Minibinder mutations against a Brevundimonas nucleotidyl transferase domain protein

The binder covers a mostly helical surface on the polymerase nucleotidyl transferase domain-containing protein from Brevundimonas. Methionine, leucine, isoleucine and tyrosine side chains lie exposed there, along with several arginines and a pair of glutamates.

The target sequence, which may be one domain of the protein, is: MNREGLVEALRSFEQKLTREGIEHMYLFGSFARDEATELSDIDLAFDVLPEFEMKFSLIDQARIRRELSAELNRKIDFVERSYLRPRIGASAATDMIRIF

The starting design, a minibinder of 94 residues, is: SERYRRFREFLEKNKIPVRALSEEEQEERFRAGEGFLENLYEEDAAAGFRRFLKENGGPVLSEEEAEDFVNNARQLDGDEEEKPFFKLMALILQ

All structures and outcomes described here come from computation, with no experimental measurement behind them. Each candidate carries one mutation and is compared with the working design, meaning the best design so far.

At the start, the binder's first helix rests against target M54, its fourth runs along the target helix from L58 to R66, and its fifth reaches target E53, F56 and Y83.

The first candidate carries V60Y, and the modelled interface deteriorates. Binder V60 sits in a loop and has no consistent contact with the target. The tyrosine variant cannot be placed reliably on the target, so the contacts do not explain the loss. The starting design remains the working design.

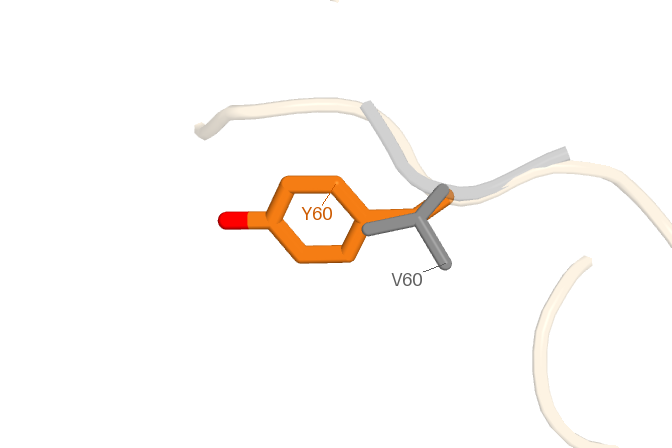
Close-up of V60Y, with the old side chain gray and the new one orange; target residues are blue in close-ups, but none is near enough to be drawn here. In every panel, a dashed line is a polar contact in that particular model; some don't hold up in repeat predictions, and the text doesn't count them.

With D68V, the modelled interface also deteriorates. Binder D68, on the fourth helix, lies against target A62 and R65 and forms a salt bridge with that arginine. Valine has no charge to offer, which is a plausible cause, although the prediction yields no dependable complex in which to check it.

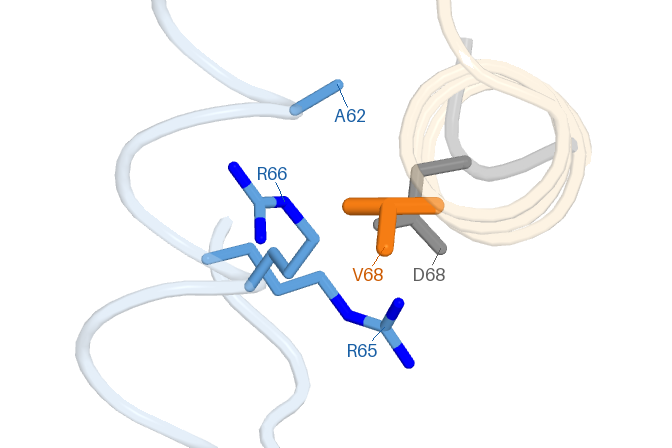
D68V is shown with target A62, R65 and R66.

D77Y makes the modelled interface deteriorate, and the aspartate stays. This binder loop residue has no lasting contact with the target, and the arrangement of the two chains is uncertain once tyrosine replaces it. No particular lost interaction accounts for the result.

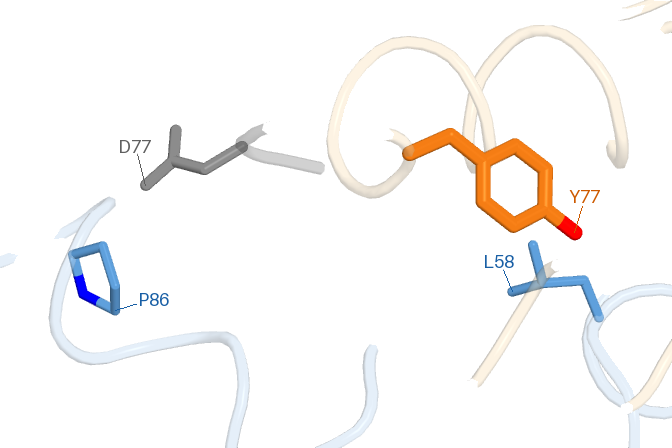
D77Y is laid onto the working design's pose, beside target L58 and P86.

The modelled interface deteriorates under L61W. Binder L61 extends from a loop to meet target I59, pairing two aliphatic side chains. The much larger indole may fit that space poorly, but the variant's position is too uncertain to demonstrate a clash. Leucine is retained.

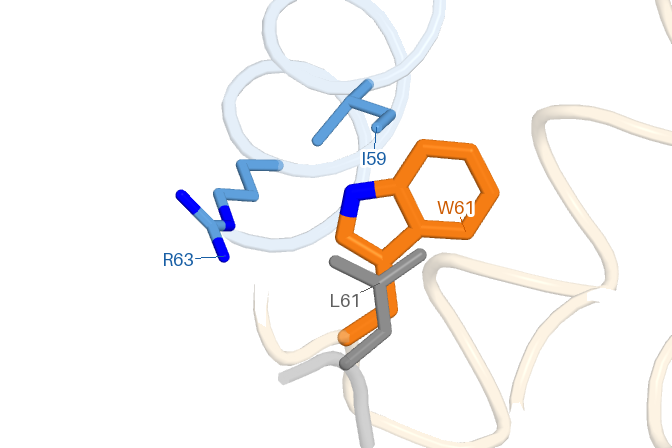
L61W is overlaid on the working design's pose, with target I59 and R63.

The next candidate is D68S, for which the modelled interface deteriorates. Serine is small and polar, yet like valine it cannot replace the salt bridge to target R65, and it too gives no trustworthy placement. Two such different substitutes faring alike suggest that the negative charge is what this position contributes.

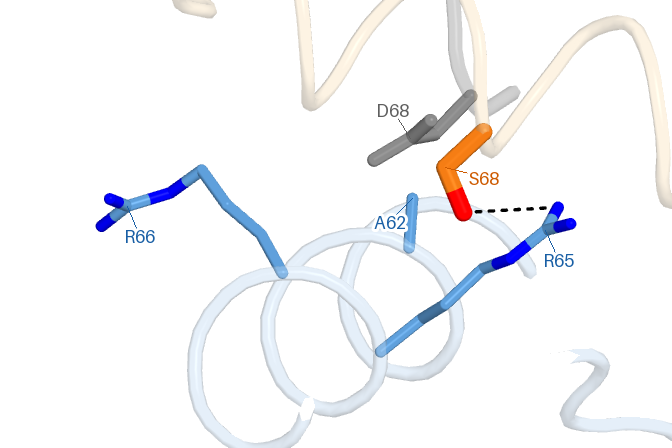
D68S appears alongside target A62, R65 and R66.

When E65G is introduced, the modelled interface deteriorates. Binder E65, on the fourth helix, leans on target R63 and pairs its charge with target R66. Glycine removes the side chain and also tends to destabilize helices. Either effect could matter, and without a well-defined complex they cannot be separated.

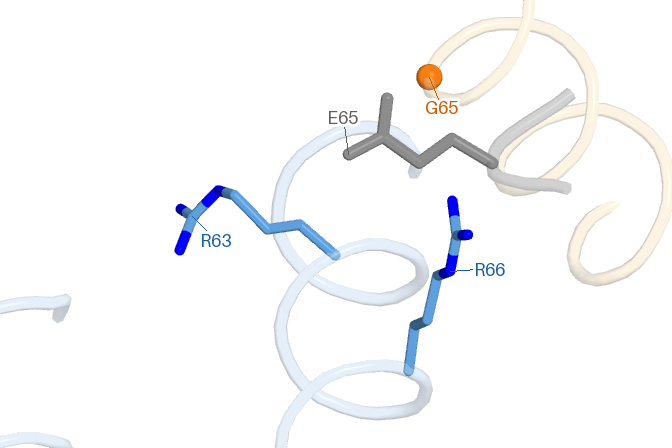
E65G is drawn with target R63 and R66.

I16E likewise causes the modelled interface to deteriorate. Binder I16, in a loop, joins F10 and N14 of the first helix around target M54. A carboxylate is probably a poor partner for that nonpolar side chain, though where the glutamate would lie is unresolved. The working design is still the starting sequence.

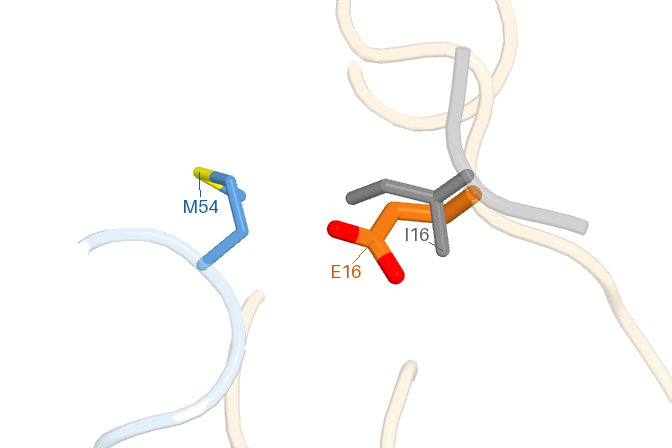
I16E is shown next to target M54.

With P84E, the modelled interface improves greatly. Binder P84, in the fifth helix, rests against target L58. Glutamate keeps that contact and adds hydrogen bonds to the backbone of L58 and to target Y83, while binder K87 gains contact with target S57. The new carboxylate sits close to the like charge of target E80, a cost that is apparently outweighed.

The gain may come from the added hydrogen bonds, from relieving the helix of a proline, or from both. P84E is carried forward into the working design.

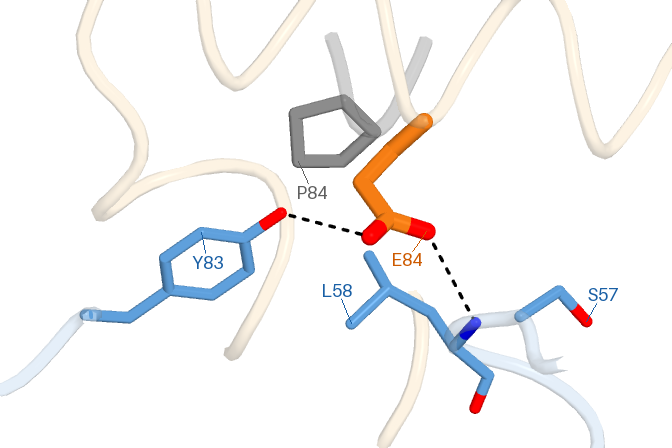
P84E is displayed with target S57, L58 and Y83.

K87N follows, and the modelled interface deteriorates sharply. Binder K87, on the fifth helix, donates hydrogen bonds to the backbone of target E53 and F56 and lies along M54 and S57. Asparagine only grazes E53, M54 and F56. Binder K83 also loses contact with target M54, while binder L53 picks up target I59. The shorter, neutral side chain probably cannot reach the backbone carbonyls that suit lysine's ammonium group, and K87 is kept.

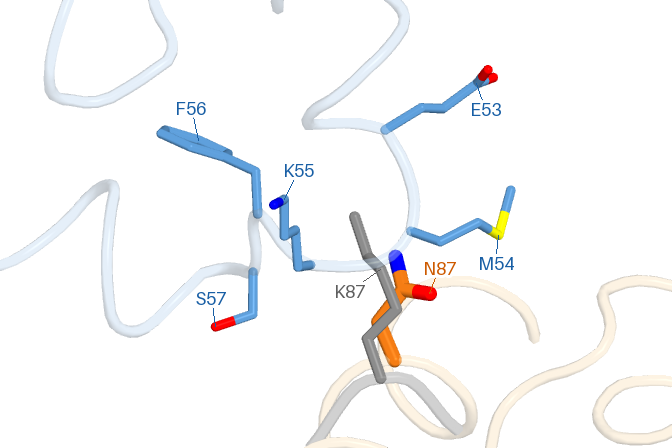
K87N is seen with target E53, M54, K55, F56 and S57.

For L76I, the modelled interface deteriorates. Binder L76, in a loop, sits against target Y83, and isoleucine touches both Y83 and L58. Elsewhere, however, binder E84 loses its hydrogen bond to the target L58 backbone, binder E65 leaves target A62, and binder K87 leaves target S57. Branching nearer the backbone may shift how the binder is seated, at a cost greater than the local gain. Leucine stays.

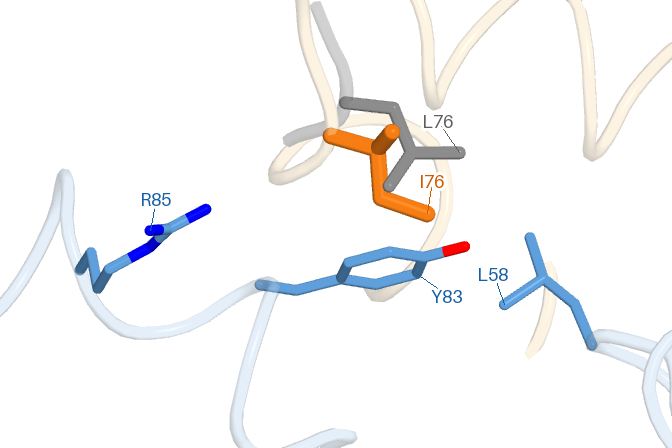
L76I is pictured with target L58, Y83 and R85.

F49L leaves the modelled interface about the same. Binder F49, on the third helix, touches target I59, whereas leucine has no regular partner. Binder E65 gains a salt bridge to target R63 but loses A62, binder E64 loses its bridge to target R66, and binder K87 parts from target S57. The aromatic contact seems dispensable, but the mutation brings no advantage and is not adopted.

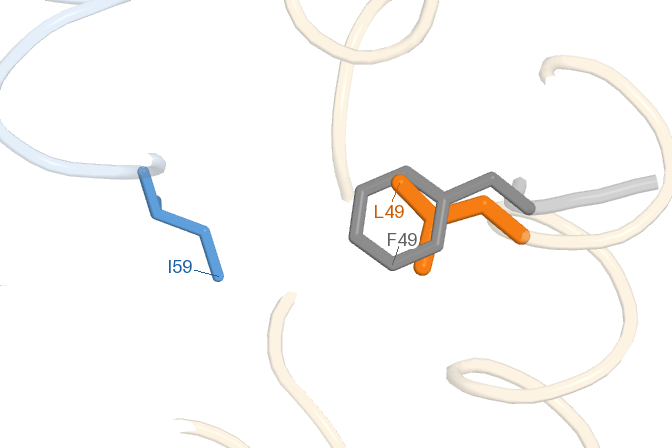
F49L is shown with target I59.

The modelled interface improves with E65D. In the working design, binder E65 contacts target A62, R63 and R66, forming a salt bridge with R66. Aspartate, one methylene shorter, keeps A62 and the R66 bridge and gives up R63. Also lost are a hydrogen bond from the binder V60 backbone to target R63, the bridge from binder E64 to target R66, and the packing of binder D68 against target R65.

These losses do not explain an improvement. One possibility is that a shorter, less flexible acid holds the same charge pair at lower cost. E65D joins P84E in the working design.

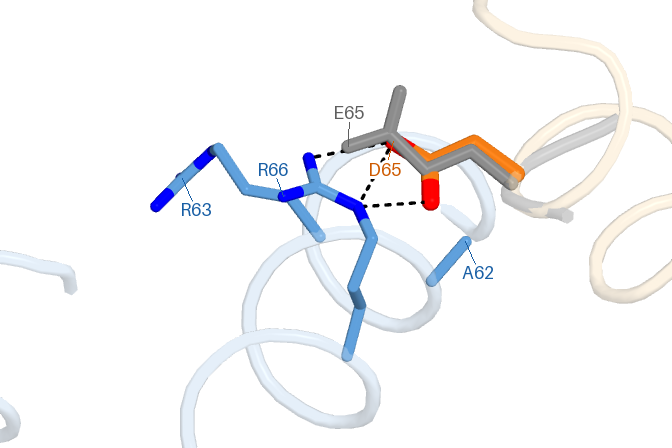
E65D appears with target A62, R63 and R66.

D77Y is tried again on this background, and the modelled interface is essentially unchanged. Binder D77 now brushes target R85, and tyrosine makes fuller contact with it, as aromatic rings often do with arginine. The mutation is not kept. Its different outcome in the starting design suggests that tolerance at this position depends on the rest of the interface.

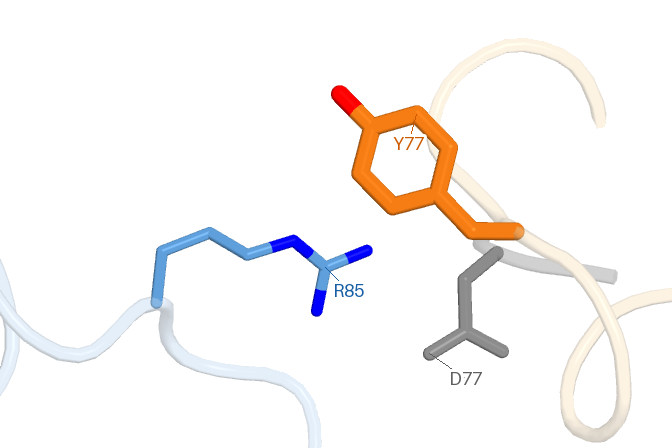
D77Y is drawn beside target R85.

With Q75S, the modelled interface holds roughly steady. Binder Q75, on the fourth helix, makes only glancing contact with target R85. Serine has no persistent contact, while binder D68 regains its packing against target R65. The glutamine seems to contribute little, though it remains in the working design.

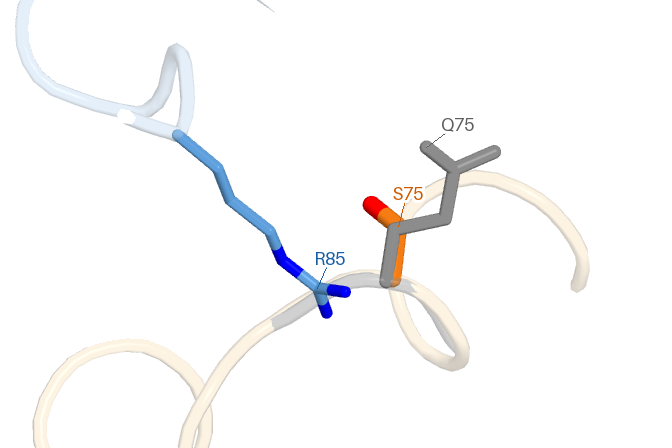
Q75S is shown near target R85.

Binder mutation E80R makes no appreciable difference to the modelled interface. Both side chains lie against target Y83 from the fifth helix, which suggests that this contact depends more on their methylene groups than on charge. Binder K83 gains contact with target M54. Binder E84 loses its hydrogen bond and packing with target Y83, but also escapes the nearby negative charge of target E80. These changes may cancel, and the mutation is left out.

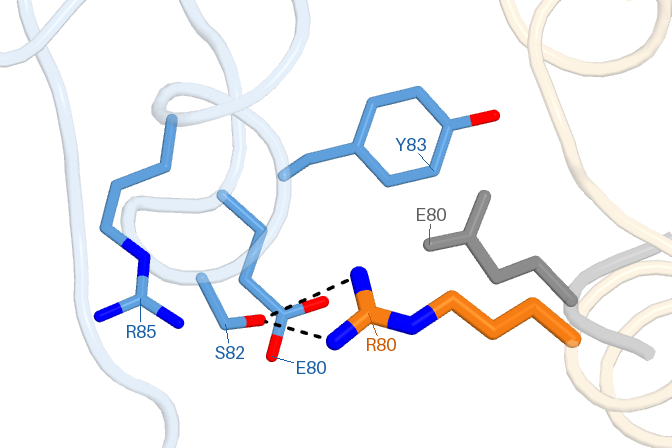
Binder E80R is displayed with target E80, S82, Y83 and R85.

Repeating F49L on the current working design again leaves the modelled interface level. Binder F49 only skims target I59 here, and leucine makes no stable contact. Binder N72 trades its packing against target L58 for a hydrogen bond to target Q61, and binder K83 picks up target M54. Position 49 appears peripheral in both backgrounds, and phenylalanine stays.

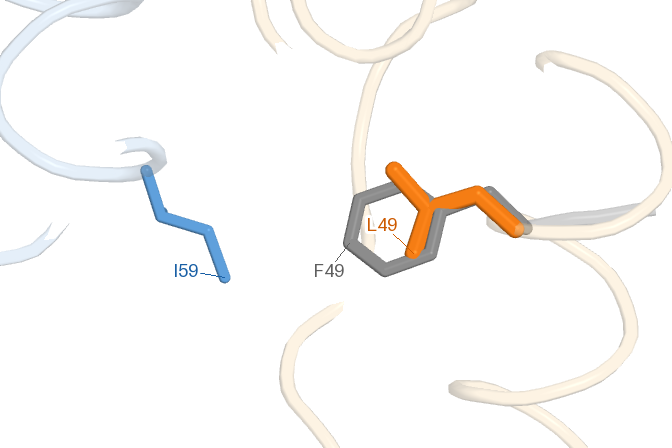
F49L is pictured beside target I59.

Under D65W, the modelled interface deteriorates severely. Tryptophan lies against target R63 and R66, but gives up the aspartate's contact with A62 and its salt bridge to R66. Binder E64 switches its bridge from target R65 to R66, and binder D68 also pairs with R66. Farther away, binder E84 loses its packing against target Y83, as does binder K87 against target M54. The bulky, neutral ring seems to disturb the fit well beyond its own site, and D65 is retained.

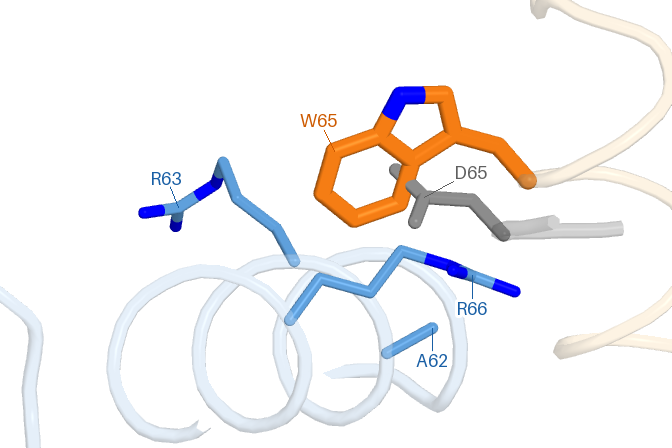
D65W is seen with target A62, R63 and R66.

K87R makes the modelled interface deteriorate. Arginine preserves the hydrogen bonds to the backbone of target E53 and F56, adds salt bridges to target E53 and E80, and rests on target S57 in place of M54. Binder D68 also gains packing against target R65. The added contacts do not account for a loss. Leaving M54, or accommodating the broad guanidinium group, may cost more than they return, and lysine is kept.

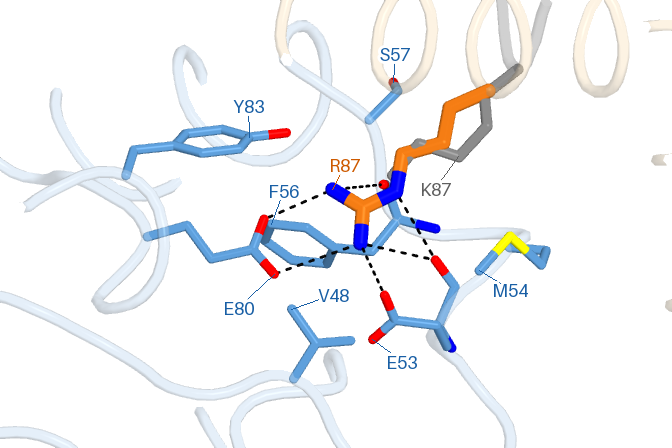
K87R is shown among target V48, E53, M54, F56, S57, E80 and Y83.

The best design overall combines P84E and E65D. Its modelled interface improves greatly on that of the starting design and is predicted with confidence.

The final sequence is: SERYRRFREFLEKNKIPVRALSEEEQEERFRAGEGFLENLYEEDAAAGFRRFLKENGGPVLSEEDAEDFVNNARQLDGDEEEKEFFKLMALILQ

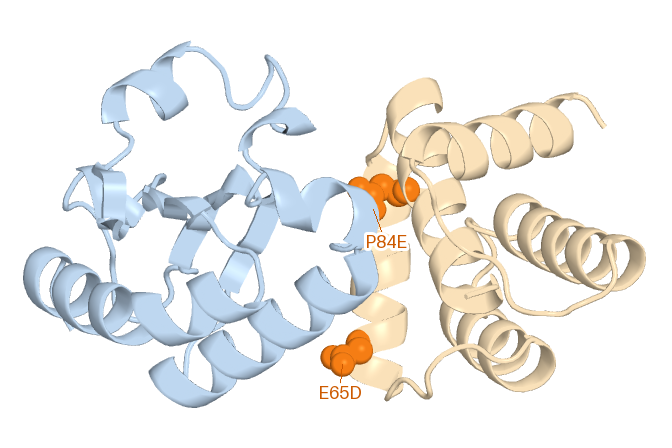
The whole final complex has the target in pale blue and the binder in pale orange, with the side chains changed by E65D and P84E as orange spheres.

Against this target, the predictions favor a binder that presents acids to the arginines and nonpolar side chains to the hydrophobic patch beside them. Binder E64, D65 and D68 meet target R65 and R66, with aspartate preferred among the residues tried at 65 and 68. Binder L61 and F69 cover target I59 and L58, and binder L76 meets target Y83. On the fifth helix, the predictions favor glutamate over proline at 84, beside target L58 and Y83, and lysine at 87, where a long, slender cation reaches the backbone of target E53 and F56 while lying against M54.

Binder positions 49, 75 and 80 tolerate the substitutions tried without predicted benefit, and 77 does so only in the later background. The predictions argue against removing the acid at 65 or 68, placing large aromatics at 60, 61 or 65, or putting an acid at 16 near target M54. They also disfavor two seemingly conservative exchanges, isoleucine for leucine at 76 and arginine for lysine at 87.